The target is a putative lipopolysaccharide core biosynthesis GTP-binding protein from Gammaproteobacteria.

Target sequence: MSMVDSVLLVVDAFDGPMPQTRFVTKKAFAYGLKPIVVINKVDRPGARPDWVVDQVFDLFVNLDATDEQLDFPIVYASALNGIAVWTTKIWRKT

Starting minibinder: SPSNYVFIITKEKQKELIELYERGEVDEEKKVEQYIWMLIGAINMGDRKMAVEAIILLVKAIEEQ

Structure prediction before any mutation:
Amino acid sequence: MSMVDSVLLVVDAFDGPMPQTRFVTKKAFAYGLKPIVVINKVDRPGARPDWVVDQVFDLFVNLDATDEQLDFPIVYASALNGIAVWTTKIWRKT
Amino acid sequence: SPSNYVFIITKEKQKELIELYERGEVDEEKKVEQYIWMLIGAINMGDRKMAVEAIILLVKAIEEQ
Repeated sequence: MSMVDSVLLVVDAFDGPMPQTRFVTKKAFAYGLKPIVVINKVDRPGARPDWVVDQVFDLFVNLDATDEQLDFPIVYASALNGIAVWTTKIWRKT
Repeated sequence: SPSNYVFIITKEKQKELIELYERGEVDEEKKVEQYIWMLIGAINMGDRKMAVEAIILLVKAIEEQ
């Protein structure tokens, strides 16, 4: 089975993208890789998942992502609670 | 633990993991890569249950590192 060349970005729900994340993502976009974004630890006190998603979107725009690269899946996740939820569909294990 | 992880998932990387599987050489230190492969496969198949399971396994493995 052929797989699509992708870059998987896992960002916790507190900090937003870091300088190393920007560097690697820029190179990945230059190679045409399609992003998949996971926002982790959404259940922890102080989590701000919607803000982090906005930061990731702004990063991708600043890195000249194509329209196809900006149409990326976002998944909210918690290892502690065993939860994963897509932004376009809600999938829950519980 | 780090707040960000970035994984490059190319056809070459996927081929490497499949070959290791076929030889029985995949160890526990490659769990993160295995779960990423499972996730990408689930997305390509539209398999909601497998995608959810793969993501949960992935974030647990990341937090254990």

All structures and outcomes here are computed, so the verdicts reflect predicted interfaces and not measured affinities.

The first candidate is I36A, in the binder's second helix, where Ile36 rests against target Leu8. By the model, it is more likely to bind than the start, and it becomes the template, the design that further edits build on. Ala36 only grazes Leu8, but binder Leu39 now meets that residue, while binder Trp37 and Ile40 reach target Met1 and Ile36, respectively. Binder Glu63 loses a hydrogen bond to target Asn40. The smaller side chain probably lets the helix settle so that its neighbors engage.

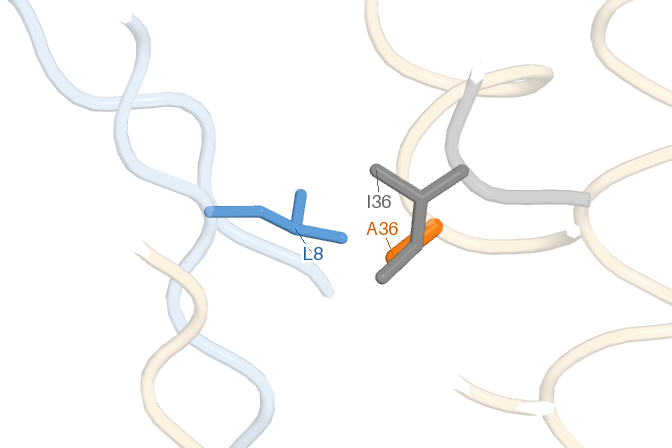
I36A beside target Leu8, with the old side chain in gray, the new one in orange and target residues in blue. Each close-up shows one of several predicted models, with close polar atoms joined by dashes; the text follows the consensus of the predictions, so the two can differ.

N4M changes the binder's strand, where Asn4 touches target Val11 and Met18 and hydrogen-bonds to Thr21 and the backbones of Gly16 and Met18. The model finds binding about as likely as before, so the template stays. Binder Met4 lies against target Leu9, Val11, Pro17, Met18 and Thr21. Broader nonpolar contact may roughly repay the lost hydrogen bonds.

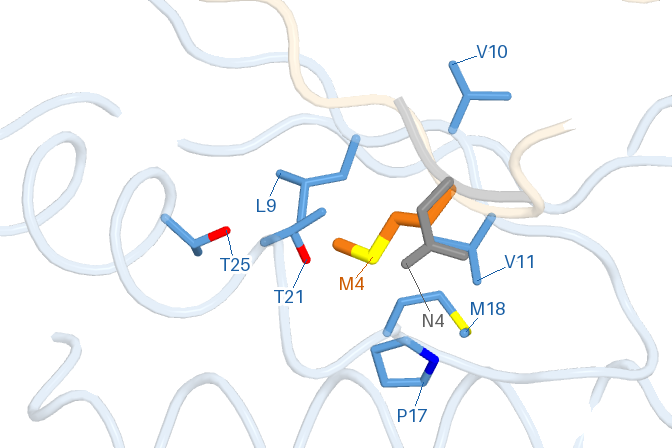
N4M among target Leu9, Val11, Pro17, Met18 and Thr21.

Next is S3N+A51V. Binder Ser3, in a loop, touches target Asp12 and shares a backbone hydrogen bond with it, while Ala51, in the third helix, touches target Trp86. The predicted chance of binding hardly moves, and neither edit is kept. Asn3 still touches Asp12 but lacks the bond, and Val51 has no lasting contact. A new contact between binder Ile55 and target Ala77 may offset some of that.

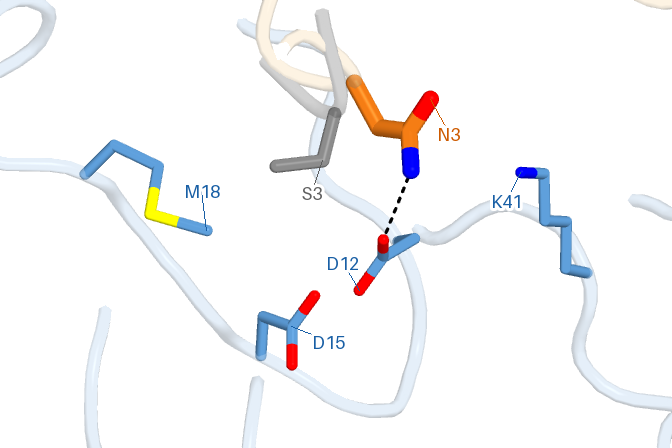
S3N near target Asp12, Asp15, Met18 and Lys41.

W37Q+K60D replaces binder Trp37, which touches target Met1 from the second helix, and Lys60, which touches target Ala79 from the third. This candidate is less likely to bind, by the model, and is dropped. Gln37 has no steady partner and Asp60 hardly reaches Ala79, although binder Asn44 and Met45 gain contacts with target Lys34 and Met3. Both replacements offer less nonpolar surface, a plausible cost that cannot be pinned on either alone.

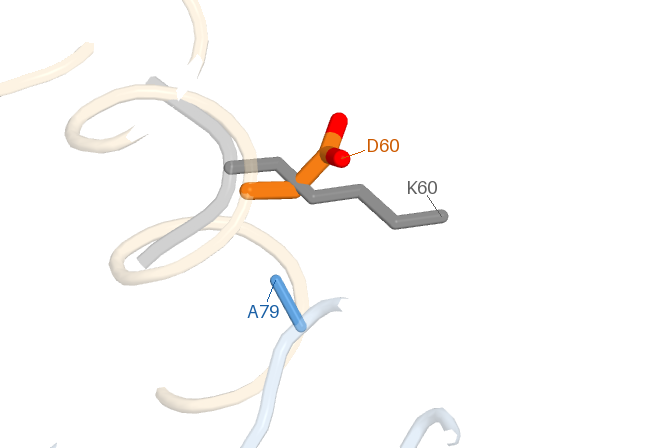
K60D beside target Ala79.

In the first helix, K11L replaces a lysine that lies along target Met3 and Val4 and makes a backbone hydrogen bond to Asp5. Modelled binding is about equally likely, and the template keeps its lysine. Of those partners, Leu11 retains only Met3. The contacts do not explain why the losses cost so little.

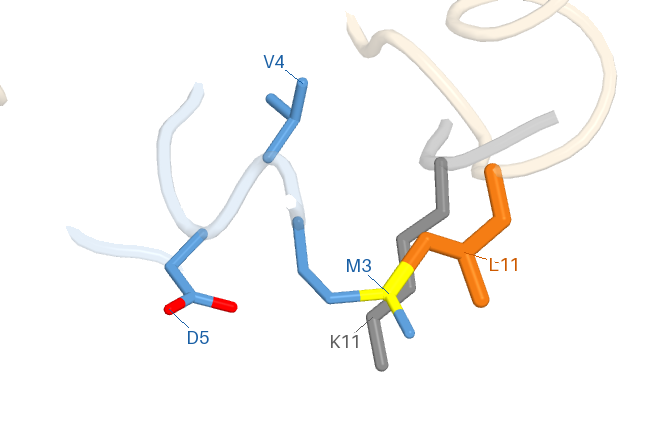
K11L with target Met3, Val4 and Asp5.

R48Q alters the third helix, where binder Arg48 leans on target Trp86. The model sees no real difference in the likelihood of binding, so the edit is left out. Gln48 leans on the same ring, which suggests that this contact does not need a positive charge.

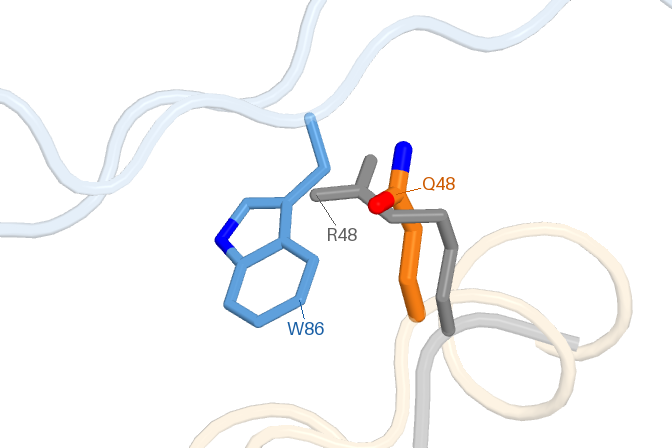
R48Q beside target Trp86.

I18V+I43V shortens two binder isoleucines: Ile18 in the first helix, against target Met3, and Ile43 in the second, against target Ile36, Pro73 and Trp86. The candidate comes out about as likely to bind as the template, by the model, and is not adopted. Val18 lets go of Met3, Val43 keeps its partners, and binder Arg48 gains a hydrogen bond to the backbone of target Trp86. Valine seems large enough for the patch at position 43.

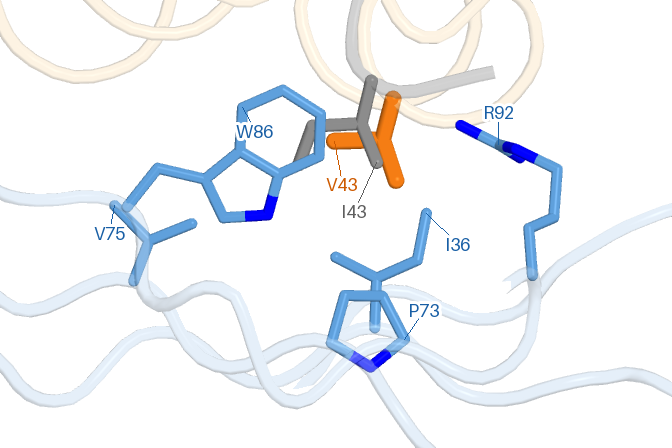
I43V with target Ile36, Pro73, Val75 and Trp86.

I40A trims a second-helix side chain that sits against target Ser6, Leu8 and Ile36. By the model, the result is far more likely to bind, and it becomes the template. Ala40 merely brushes target Ile36, but binder Ile9 now reaches target Leu8 and binder Asn44 hydrogen-bonds to target Lys34. The gain comes despite a few lost contacts and binder Glu12 moving near the like-charged target Asp5. As at binder position 36, the likely explanation is that isoleucine crowds the target's strands: a residue can make contacts and still keep its neighbors from fitting.

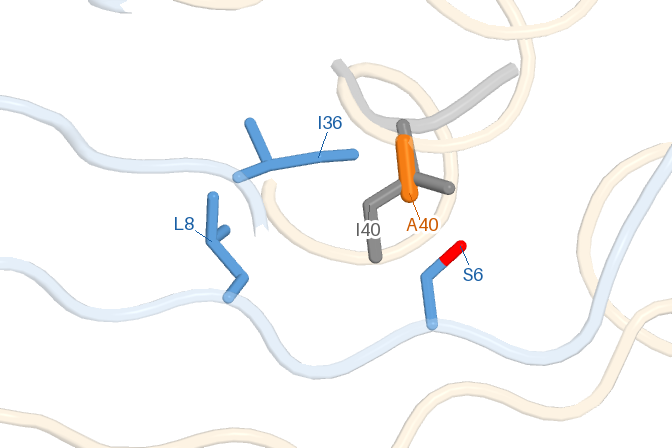
I40A facing target Ser6, Leu8 and Ile36.

Then comes F7I+E12L. Binder Phe7, on the strand, touches target Leu8 and pairs with its backbone, while Glu12, in the first helix, sits near target Asp5. The model rates this pair less likely to bind, and the template stands. Ile7 keeps both interactions with Leu8, and Leu12 removes the like-charge pairing without finding a partner. Binder Ile9, however, loses target Leu8, and binder Lys11 loses target Met3 and Val4. That loosening may outweigh any relief from repulsion, though either edit could cause it.

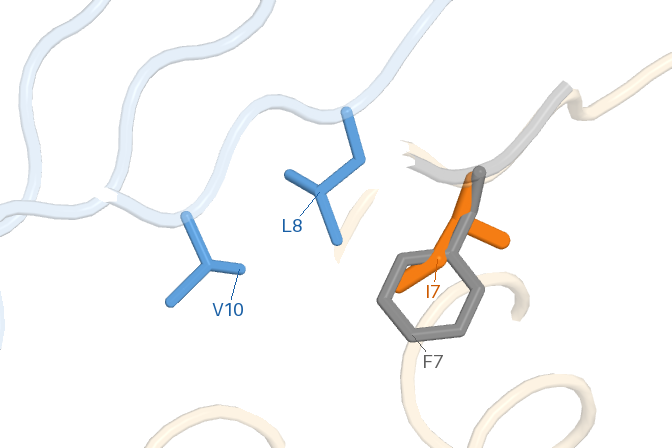
F7I next to target Leu8 and Val10.

I9V+I55A combines a strand edit with one in the third helix. Binder Ile9 pairs with the backbone of target Ser6 and touches Leu8, and binder Ile55 contacts target Val75 and Ala84. Binding becomes more likely in the model, so both edits enter the template. Val9 keeps the backbone bond but gives up Leu8, and Ala55 only skims its old partners. Meanwhile binder Val52, Ile56 and Ile62 gain target Ala84, Ile83 and Val10, respectively. Less bulk may let the third helix seat better, but the two edits' shares cannot be separated.

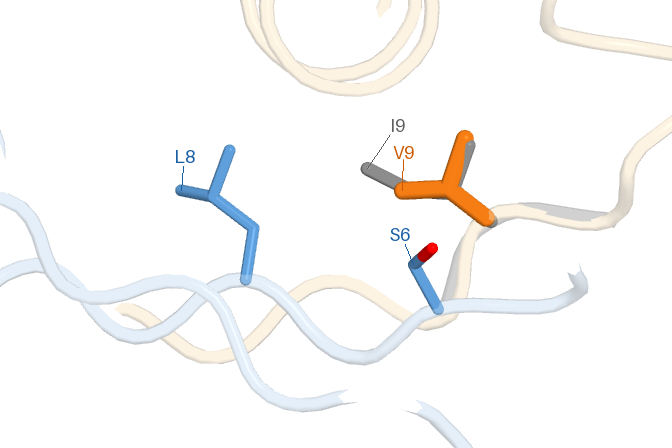
I9V next to target Ser6 and Leu8.

R48M+A55F changes two third-helix residues: Arg48, which touches target Trp86 and hydrogen-bonds to its backbone, and Ala55, in light contact with target Val75 and Ala84. This candidate is far less likely to bind, by the model, and is discarded. Met48 keeps the Trp86 contact without the bond. Phe55 reaches target Val38, Asn40, Ala77 and Ala79, while binder Tyr5, Ile56 and Val59 lose target Val10, Ile83 and Ala77, respectively. Since glutamine is tolerated at 48, the likelier cause is the ring wedging the helix away, though A55F is not tested alone.

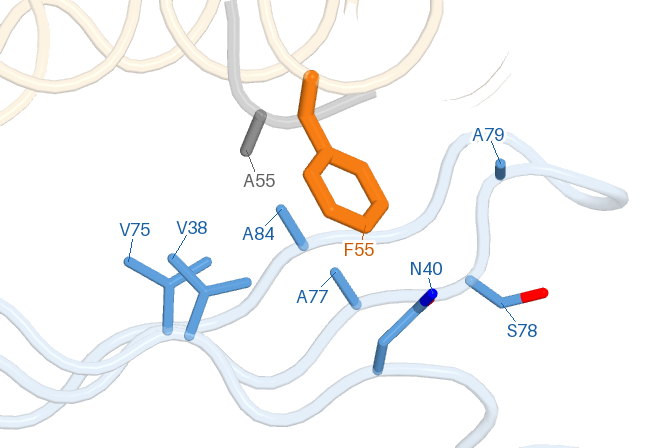
A55F among target Val38, Asn40, Val75, Ala77, Ala79 and Ala84.

G41A adds a methyl group in the second helix, where binder Gly41 just reaches target Met3. The modelled likelihood of binding stays level, and glycine remains. Ala41 makes fuller contact with Met3, apparently too small an addition to matter.

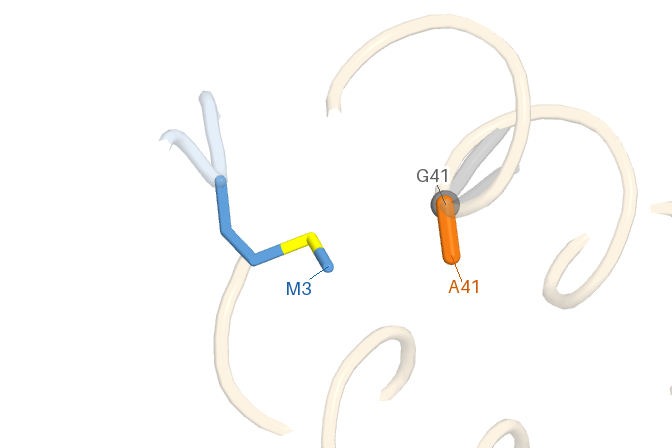
G41A beside target Met3.

In K15L+R48K, the first-helix Lys15 starts in glancing contact with target Met3, and binder Arg48 holds target Trp86 by contact and a hydrogen bond. The model calls it about even, so the template is unchanged. Leu15 sits more fully against Met3, while Lys48 keeps the contact with Trp86 but not the bond. The effects may both be small, or they may cancel.

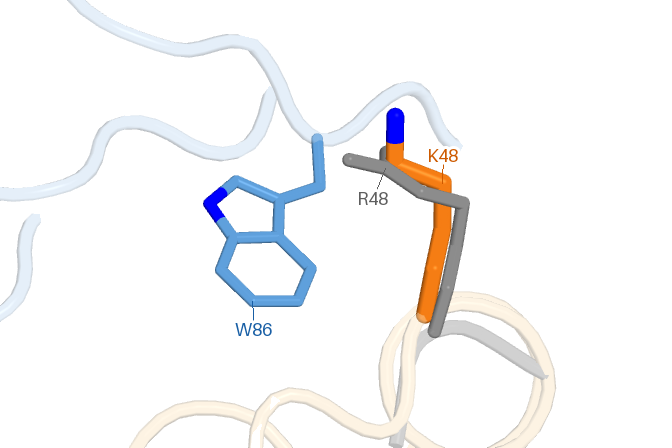
R48K, from K15L+R48K, beside target Trp86.

G41A+R48K revisits binder Gly41, at the edge of target Met3, and Arg48, bonded to target Trp86. It is neither more nor less likely to bind, by the model, and is not carried forward. Ala41 meets Met3, and Lys48 again touches Trp86 without bonding. Because G41A alone is neutral, the arginine's hydrogen bond looks dispensable.

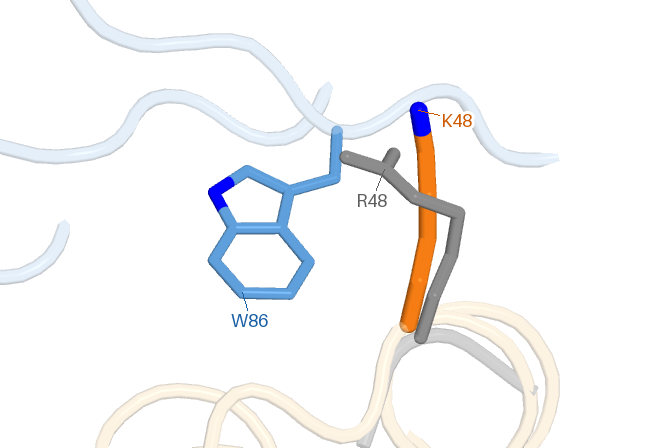
R48K, from G41A+R48K, beside target Trp86.

Q14Y+L58Y introduces two tyrosines. Binder Gln14, in the first helix, touches target Met3 and hydrogen-bonds to the backbone of Val4, while Leu58, in the third, grazes target Leu8 and Val10. The model makes binding less likely, and both edits are set aside. Tyr14 holds no steady contact, whereas Tyr58 presses against Leu8 and Val10. Binder Glu63 gains a hydrogen bond to target Asn40, but binder Ile8, Lys11 and Asn44 lose target Val7, Val4 and Met3. A looser hold on the target's N-terminal stretch may be responsible, as may added bulk at 58.

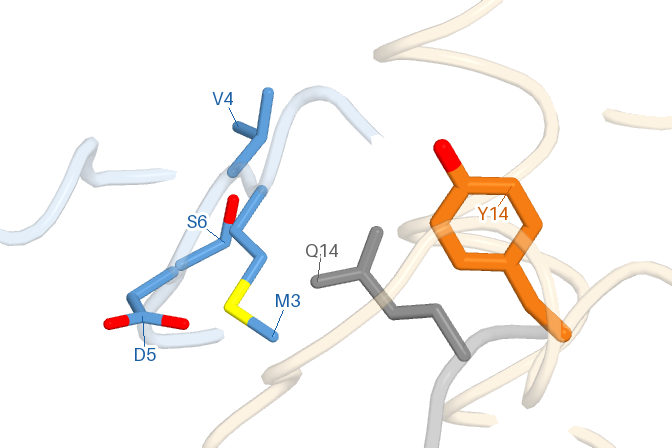
Q14Y near target Met3, Val4, Asp5 and Ser6.

I8W+L17G edits the strand's Ile8, which contacts target Val7 and Leu33, and the first helix's Leu17, which has no regular target partner. This candidate is more likely to bind, by the model, and takes over as the template. Trp8 leaves Val7, keeps Leu33 and extends to Lys27, Ala28 and Tyr31 on a target helix. Gly17 stays out of contact, and binder Ile62 loses target Val10. The broad ring covering that helix is the most visible explanation, although an indirect effect of L17G cannot be excluded.

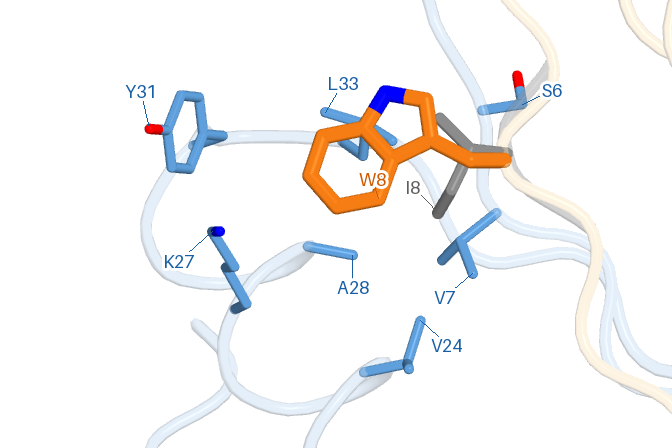
I8W among target Val7, Lys27, Ala28, Tyr31 and Leu33.

The best design overall carries I8W+I9V+L17G+I36A+I40A+I55A. By the model, it is far more likely to bind than the start, and its interface is predicted with confidence.

Final sequence: SPSNYVFWVTKEKQKEGIELYERGEVDEEKKVEQYAWMLAGAINMGDRKMAVEAAILLVKAIEEQ

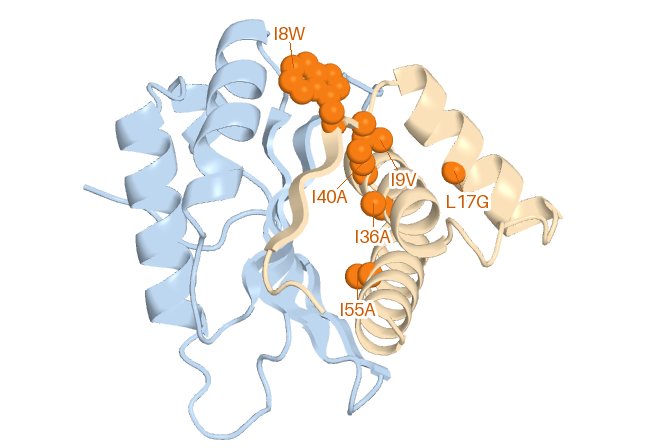
The final complex, with the target in pale blue, the binder in pale orange and side chains that differ from the start as orange spheres.

For this target, the predictions favor a binder whose positions 3, 5, 7 and 9 pair backbone to backbone with target Asp12, Val10, Leu8 and Ser6. Along that strand, position 4 accepts asparagine or methionine, and position 8 has room for a large aromatic against the target's helix. The binder's helices do best with alanine at 36 and especially 40, and probably at 55, leaving the nonpolar contact to Leu39, Ile43, Val52, Ile56 and Val59. Binder Gln14 and Asn44 supply hydrogen bonds to the backbone of target Val4, with Asn44 also reaching target Ser6 and Lys34. Position 48 can cover target Trp86 with arginine, lysine or glutamine.

The predictions disfavor bulk where the second helix crosses the target's strands, and show no reward for extra contact with target Met3. On the weaker evidence of paired edits, they also argue against aromatics at binder positions 14, 55 and 58, against smaller polar residues in place of Trp37 and Lys60, and against changing Phe7 and Glu12 together to aliphatic residues.